# Antibody Fv variants against a YozE SAM-like domain-containing protein

The target is a YozE SAM-like domain-containing protein from Eubacteriales.

Target sequence (residues named without a prefix): MSDFMKWLYAHYIRPQLDAAPPDDYEMPLSLLEGELTSEMAADYEKAREFTAIHAFLLGLRTGRGLPL

Starting Fv (heavy chain H: and light chain L:, each numbered sequentially): VH: QVELVQSGAEVKKPGESLKISCKGSGYNFNYYWFGWVRQAPGKGLEWMGIILLGTSVTRYSPSFQGQVTISADKSISTAYLQWSSLKASDTAMYYCATKRPLRYRLQYWGQGTLVTVSS VL: DIALTQPASVSGSPGQSITISCTGTSSDTDIMDYLSWYQQHPGKAPKLMIYDAFQRASGVSNRFSGSKSGNTASLTISGLQAEDEADYYCSSYDFSNHHFVFGGGTKLTVL

In silico complex, binder last:
Amino acid sequence: MSDFMKWLYAHYIRPQLDAAPPDDYEMPLSLLEGELTSEMAADYEKAREFTAIHAFLLGLRTGRGLPL
Amino acid sequence: QVELVQSGAEVKKPGESLKISCKGSGYNFNYYWFGWVRQAPGKGLEWMGIILLGTSVTRYSPSFQGQVTISADKSISTAYLQWSSLKASDTAMYYCATKRPLRYRLQYWGQGTLVTVSS
Amino acid sequence: DIALTQPASVSGSPGQSITISCTGTSSDTDIMDYLSWYQQHPGKAPKLMIYDAFQRASGVSNRFSGSKSGNTASLTISGLQAEDEADYYCSSYDFSNHHFVFGGGTKLTVL
Repeated sequence: MSDFMKWLYAHYIRPQLDAAPPDDYEMPLSLLEGELTSEMAADYEKAREFTAIHAFLLGLRTGRGLPL
Repeated sequence: QVELVQSGAEVKKPGESLKISCKGSGYNFNYYWFGWVRQAPGKGLEWMGIILLGTSVTRYSPSFQGQVTISADKSISTAYLQWSSLKASDTAMYYCATKRPLRYRLQYWGQGTLVTVSS
Repeated sequence: DIALTQPASVSGSPGQSITISCTGTSSDTDIMDYLSWYQQHPGKAPKLMIYDAFQRASGVSNRFSGSKSGNTASLTISGLQAEDEADYYCSSYDFSNHHFVFGGGTKLTVL
């Protein structure tokens, strides 16, 4: 993952995700959290970063493909 | 908007019982952890414990285990902190604060409840 | 056991930059990955300023920044203003016991 993509996540993508209102999936995450070690919590955040960056890029590609 | 509203200030005598409350509004708080933080006059912040509102799963700081009871009523989005027998050393400001799942910070804070215990 | 140590006070003049440190007593540096900073003005509830070592909370000025190195996290306030005079607490999450730990707090005085 490029330094630019890590910068984009930290400064643009993550602030939007962190501000998003809660949804119905919060309860399973609440139950999961009680079982996590610090290492597992870090791995979850890496997976979140990867997924968010790739979903954002897919969204950009989809937008570029729309007729204007 | 998320808002935490705590019950009003209390003046008590040693040996009396007390239950204070923290009510959340703005979202479904069943998913949220509600924590309690103590601040004695002129002192720092002390972690007391936390409750998952929707299940009442509760965890206490070792310093407060057996000293207080944390409980919840999810039907009214409210967490409680209670003492069976207050001591003068329980005189402090008590804050509630919330965390979301997998977010390891206290994002929203109540206004505080001042508890004064004196003879 | 996780404990967090802060200096009791720091001071600076308007326009200066200051840094407040928060040091863990454990060799476990992972606690700095989840380090938060809270600002508390007299008579007010604490306000979240920085979380996860680096992230500014919503609505917090970019004059506030967080960093970490080894077992120490730092809060840096640039362009110091009178309104920055407050108590500052670091906090982290103890995954072994699933509770928060607070530092002792640092009183910032703006001279």

Every structure and binding outcome here is a computed prediction, not a measurement.

## Variant 1: H:Y27F/L:Y93F

Both edits remove a tyrosine hydroxyl. H:Y27 rests against target P21 and P22, while L:Y93 only grazes E33. The variant ranks level with the start, which remains the running best. H:F27 keeps the P22 contact and L:F93 still brushes E33, suggesting that neither hydroxyl contributes much.

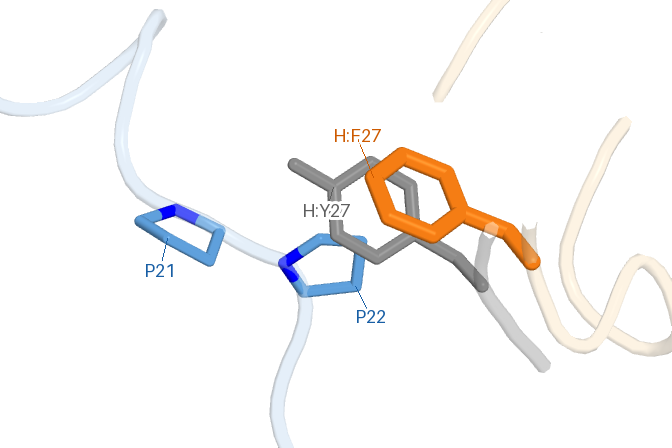
H:Y27F near P21 and P22, with the old side chain gray, the new one orange and target residues blue. In every panel, a dashed line is a polar contact in that particular model; the discussion ignores those that don't recur across predictions.

## Variant 2: H:Y32H/H:L102G

H:Y32 touches P22, and H:L102 sits among L29, E33, L36 and Y44. Predicted binding is essentially unchanged, so neither edit is kept. The side-chain contacts disappear, but H:G102 retains a backbone hydrogen bond to E33. New hydrogen bonds from H:R59 to the G34 backbone and from H:Y104 to E33 may offset the lost packing.

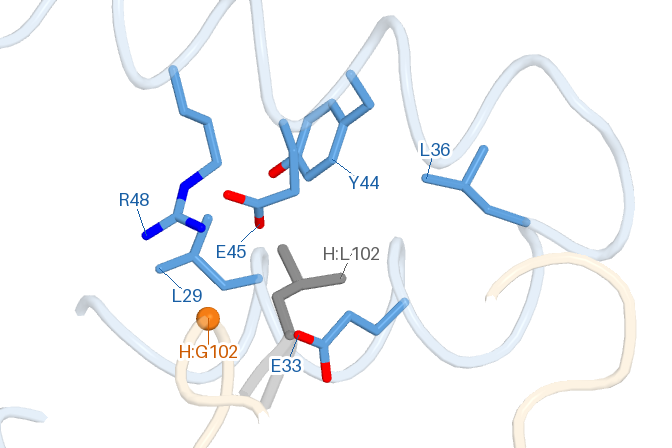
H:L102G with target L29, E33, L36 and Y44.

## Variant 3: H:L102F

An aromatic ring replaces the same leucine, which contacts L29, E33, L36 and Y44. This edit is predicted to strengthen binding, and the variant becomes the running best. H:F102 keeps those partners and also reaches L32, while H:Y104 gains a hydrogen bond to E45. The ring probably fills this largely hydrophobic patch more completely than leucine, whose removal in the previous pair carries no net cost.

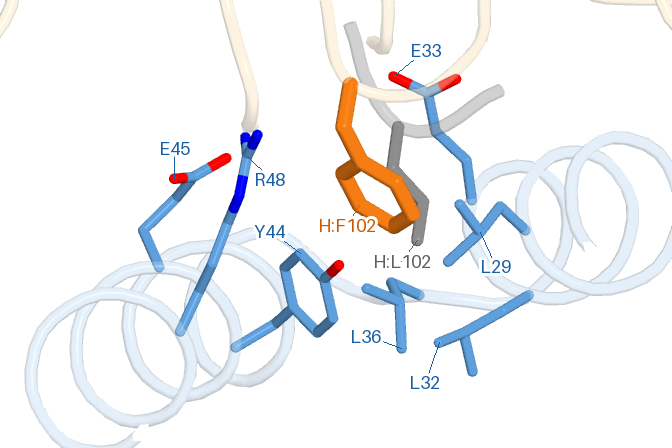
H:L102F among target L29, L32, E33, L36 and Y44.

## Variant 4: H:R103I/L:Y34H

In the running best, H:R103 forms salt bridges with D18 and E26, and L:Y34 leans on R14. The pair leaves the ranking about the same and is set aside. H:I103 still touches D18 but cannot form salt bridges, L:H34 loses contact, and H:F102 gains a backbone hydrogen bond to R48. The contacts do not clearly explain why the losses cost so little.

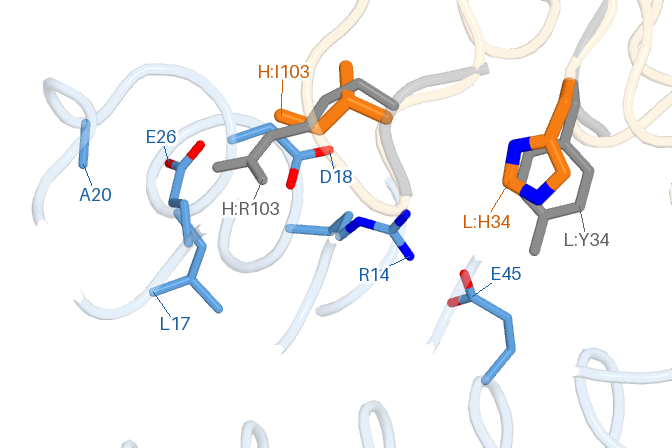
H:R103I/L:Y34H with target R14, D18 and E26.

## Variant 5: L:S96L

L:S96, in CDR-L3, lies just within reach of S38. With leucine here, the Fv is expected to bind about as well, and serine stays. L:L96 makes fuller contact with S38, but a small polar partner probably offers little hydrophobic surface to bury.

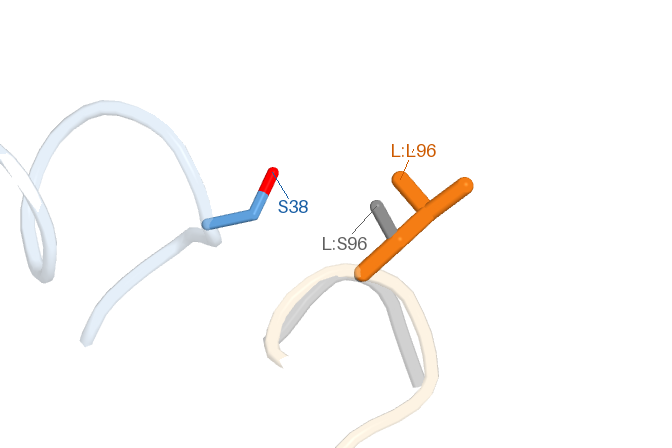
L:S96L beside target S38.

## Variant 6: H:Y31H

H:Y31 lies across P22, E26 and M27, and its backbone hydrogen-bonds to S30. The variant ranks alongside the running best without replacing it. Histidine preserves all these contacts, so a smaller aromatic ring seems sufficient.

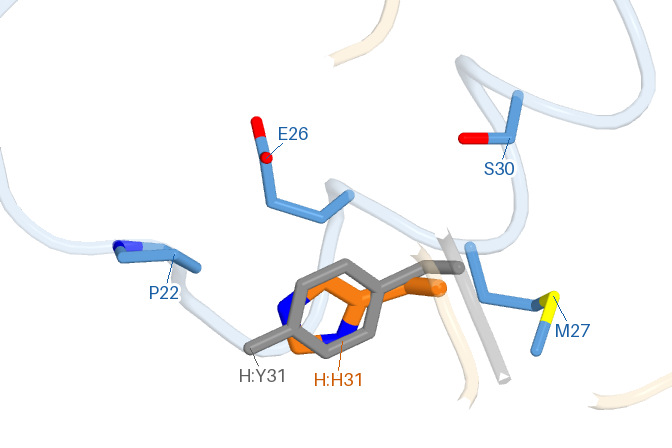
H:Y31H with target P22, E26, M27 and S30.

## Variant 7: L:H98L

The edit removes a histidine that hydrogen-bonds to the L36 backbone. It ranks higher and is carried forward with H:L102F. L:L98 settles against T37 and S38, while H:W33 gains packing with E33 and H:V57 with G34. Leucine may let both chains sit more snugly around this target loop, outweighing the lost hydrogen bond.

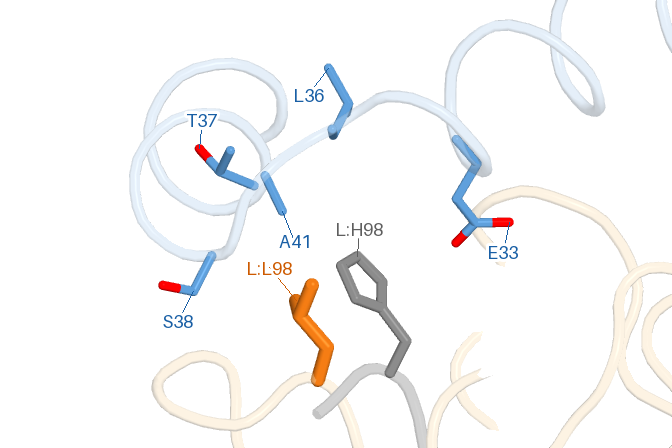
L:H98L near target L36, T37 and S38.

## Variant 8: H:P101Q/L:D52Y

H:P101 contacts E26, L29 and S30 along a target helix, and L:D52 sits close to the likewise negative D18. Together the edits are predicted to improve binding, and both join the running best.

H:Q101 keeps the proline's contacts and adds a hydrogen bond to E26, although H:R103 loses its salt bridge there. L:Y52 lies against R14 and hydrogen-bonds to D18, and nearby L:F54 reaches A10. Relief of charge repulsion and the added hydrogen bonds are plausible causes, but neither edit can be credited alone.

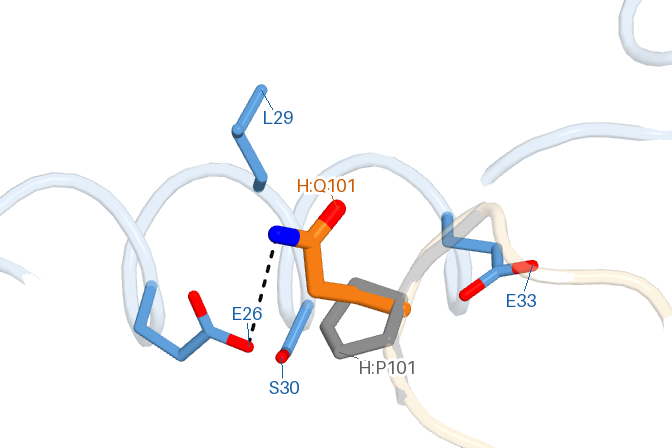
H:P101Q with target E26, L29, S30 and E33.

## Variant 9: H:R105K

H:R105 makes a salt bridge with D18. Swapping in lysine has no clear effect on predicted binding, so arginine remains. H:K105 keeps the bridge, though H:R103 loses its own to D18. Either positive side chain appears adequate here.

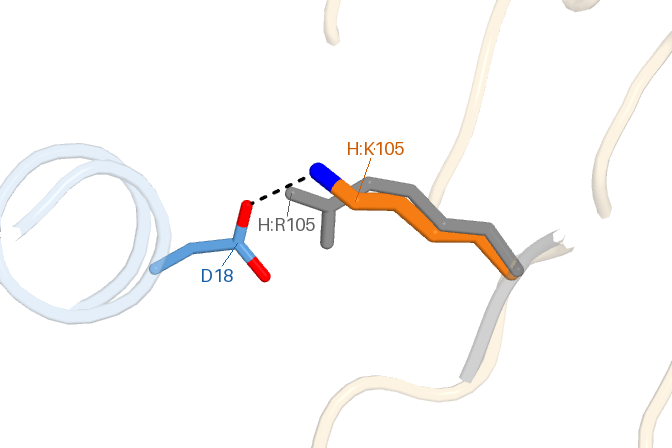
H:R105K beside target D18.

## Variant 10: H:Y31N/H:R59H

H:Y31 covers E26 and M27 and bonds through its backbone to S30, while H:R59 hydrogen-bonds to the backbones of E33 and L36. The variant is expected to be a much weaker binder and is dropped. H:N31 touches only S30, H:H59 disengages, and H:Q101 shifts from E26 to E33. Losing the ring at H:31, the arginine's reach at H:59, or both could be responsible.

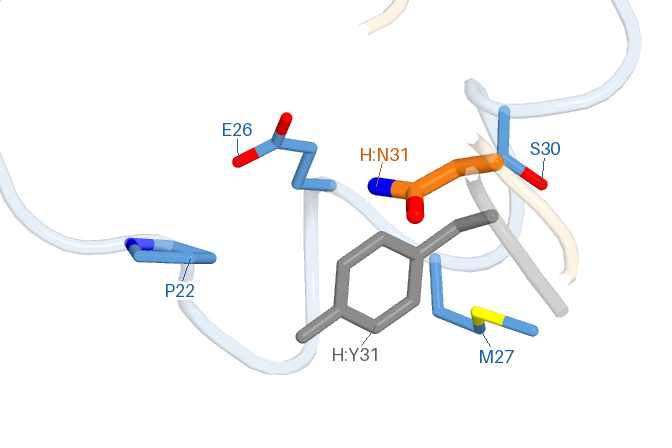
H:Y31N with target P22, E26, M27 and S30.

## Variant 11: H:V57W

A bulky tryptophan replaces H:V57, which touches G34. The ranking barely moves, and valine is retained. H:W57 spreads over L31, G34 and E35, but H:Y31 loses E26 and H:R59 loses its bond to the L36 backbone. The gains and losses may cancel.

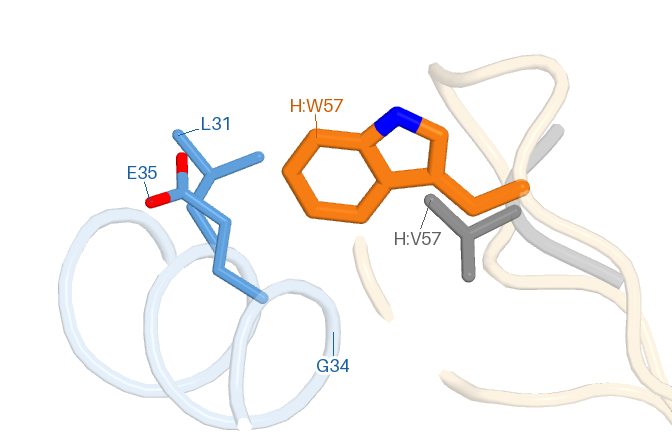
H:V57W near target L31, G34 and E35.

## Variant 12: H:L52D

H:L52 rests on S30, and the edit puts a negative charge in its place. The variant ranks far below the running best. H:D52 makes no lasting contact, and hydrogen bonds vanish from H:Y31 to S30, H:W33 to E33 and H:R59 to L36. A carboxylate is probably costly to bury against this acidic helix, and it may unsettle its neighbors.

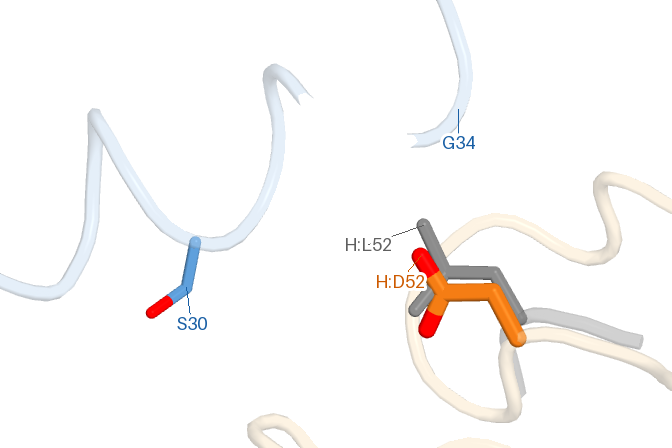
H:L52D with target S30 and G34.

## Variant 13: H:N30F/H:K99H

H:N30 has no consistent partner on the target, whereas H:K99 forms a salt bridge with E33. The pair is predicted to weaken binding sharply and is discarded. H:F30 reaches M27, but H:H99 loses E33, and both H:Y31 and H:L52 give up interactions with S30. Histidine is shorter than lysine and mostly neutral, making the lost bridge a likely cause, though H:N30F may contribute.

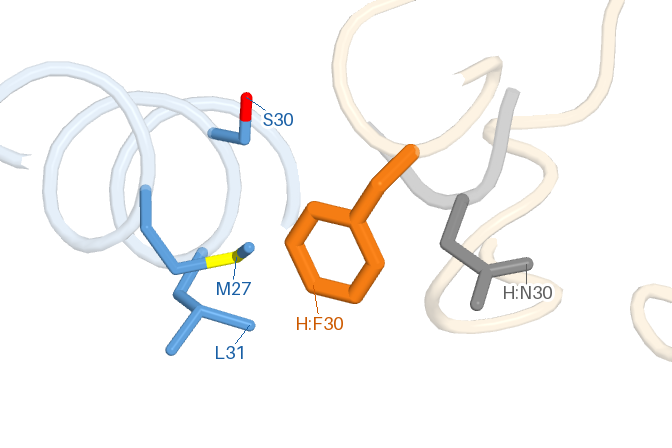
H:N30F near target M27, S30 and L31.

## Variant 14: H:K99N/H:F102V

H:K99 pairs with E33, and H:F102 nestles among L29, L32, E33, L36, Y44 and R48. Replacing both is predicted to impair binding severely, so the running best stands. Neither new residue holds onto the target, and the hydrogen bonds from H:W33 to E33 and H:Q101 to E26 also go. Removing the charge and the ring together probably unseats CDR-H3, but their shares cannot be separated.

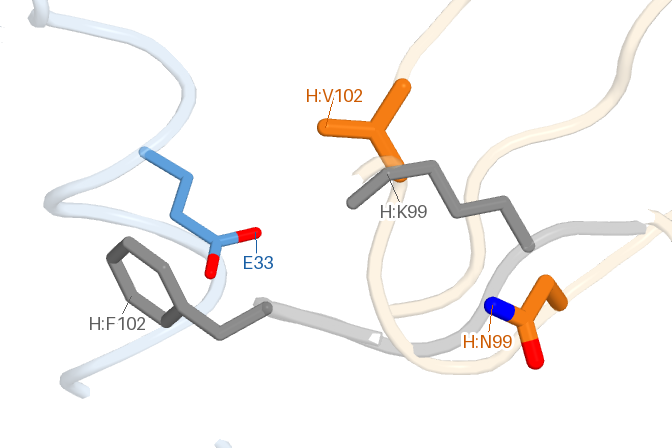
H:K99N/H:F102V near target E33, with the old binder laid onto the new pose.

## Variant 15: L:I31S

L:I31, in CDR-L1, makes no persistent contact with the target. The serine variant ranks about equal and is not adopted. L:S31 also stays clear of the target, which probably explains the indifference.

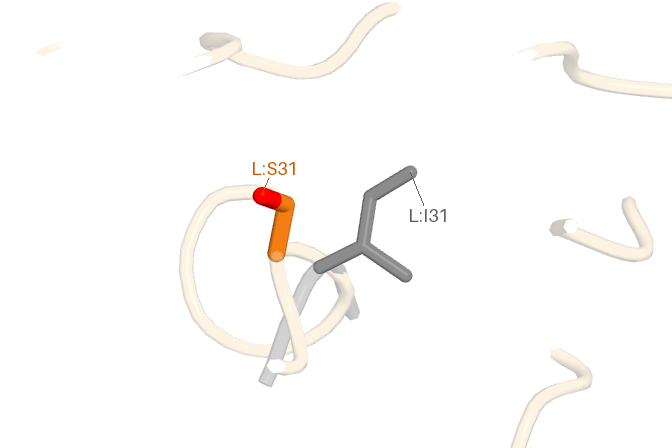
L:I31S, with no target residue close enough to draw.

## Variant 16: L:Y52R/L:F95N

L:Y52 contacts R14 and hydrogen-bonds to D18, while L:F95 covers A41, A42 and E45. This variant ranks lower, and both aromatic residues stay. L:R52 loses the D18 bond and brings a positive charge next to R14. L:N95 keeps A41 and bonds to the E33 backbone, but gives up A42 and E45. Repulsion, reduced packing or both may account for the decline.

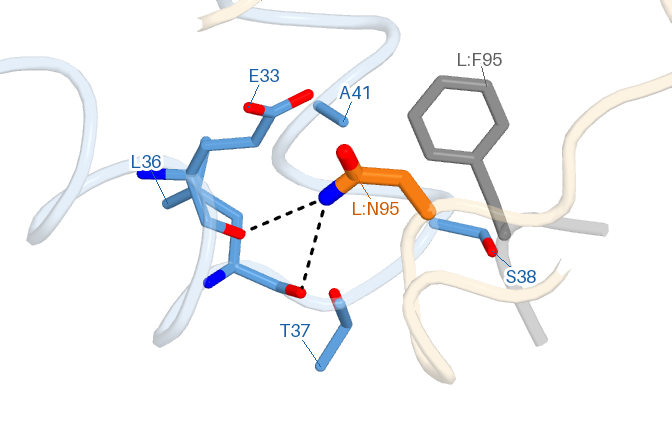
L:F95N near target E33, S38 and A41, with the old binder laid onto the new pose.

## Variant 17: H:Y27W

The edit enlarges the ring of H:Y27, which touches P22. Predicted binding holds steady, and tyrosine is kept. H:W27 has no stable target contact, so this position seems peripheral, in line with the earlier pair containing H:Y27F.

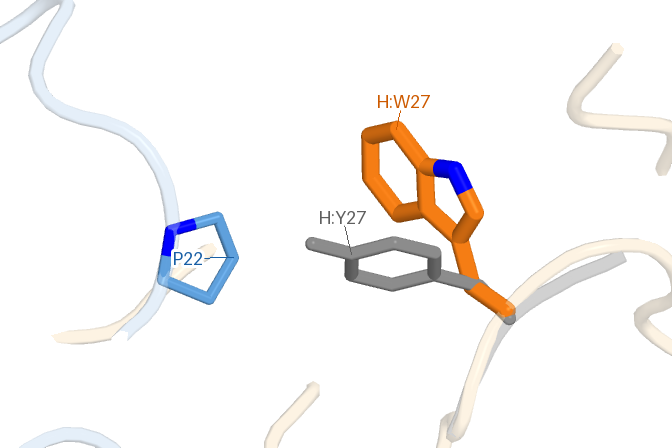
H:Y27W near target P22.

## Variant 18: H:L52I

H:L52, lying against S30, becomes its beta-branched isomer. The result is expected to be a weaker binder and is not carried forward. H:I52 only skims S30 and G34, and the hydrogen bonds from H:Y31 to S30 and H:W33 to E33 are lost, as with aspartate. Leucine's shape therefore appears to matter as well as its hydrophobicity.

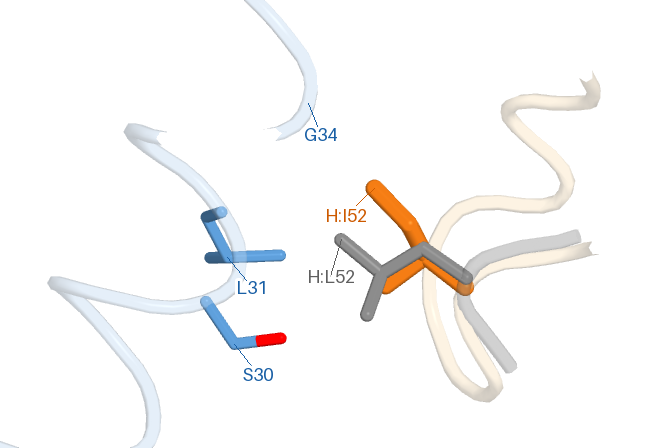
H:L52I with target S30, L31 and G34.

## Overall best: H:P101Q/H:L102F/L:D52Y/L:H98L

Variant 8, which also carries the edits of variants 3 and 7, is the overall best. It ranks far higher than the start, and its interface is predicted with confidence.

Final sequence: VH: QVELVQSGAEVKKPGESLKISCKGSGYNFNYYWFGWVRQAPGKGLEWMGIILLGTSVTRYSPSFQGQVTISADKSISTAYLQWSSLKASDTAMYYCATKRQFRYRLQYWGQGTLVTVSS VL: DIALTQPASVSGSPGQSITISCTGTSSDTDIMDYLSWYQQHPGKAPKLMIYYAFQRASGVSNRFSGSKSGNTASLTISGLQAEDEADYYCSSYDFSNLHFVFGGGTKLTVL

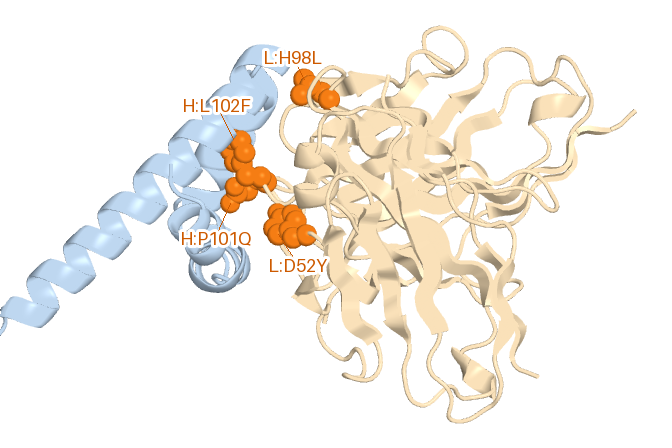
The whole final complex, with the target pale blue, the binder pale orange and side chains that differ from the start as orange spheres.

## What this target wants from a binder

The predictions favor a binder centered on the target stretch from E26 to L36. They prefer phenylalanine to leucine at H:102, against L29, L32, L36 and Y44, and leucine to histidine at L:98, beside S38. At H:52, against S30, they prefer leucine to both isoleucine and aspartate. Single edits support each of these choices.

Paired edits give less direct support for lysine at H:99 opposite E33, arginine at H:59 reaching the target backbone, and aromatic rings at H:31 and L:95. They also favor glutamine at H:101, bonding to E26, together with tyrosine at L:52. There a neutral hydrogen-bonding ring can meet both R14 and D18, whereas either charge faces a like-charged neighbor.

The predictions argue against charge or beta-branching at H:52 and against combinations that strip the long, positive side chains from around E33. Extra bulk at H:27, H:57 or L:96 brings no predicted benefit, even where it adds contact.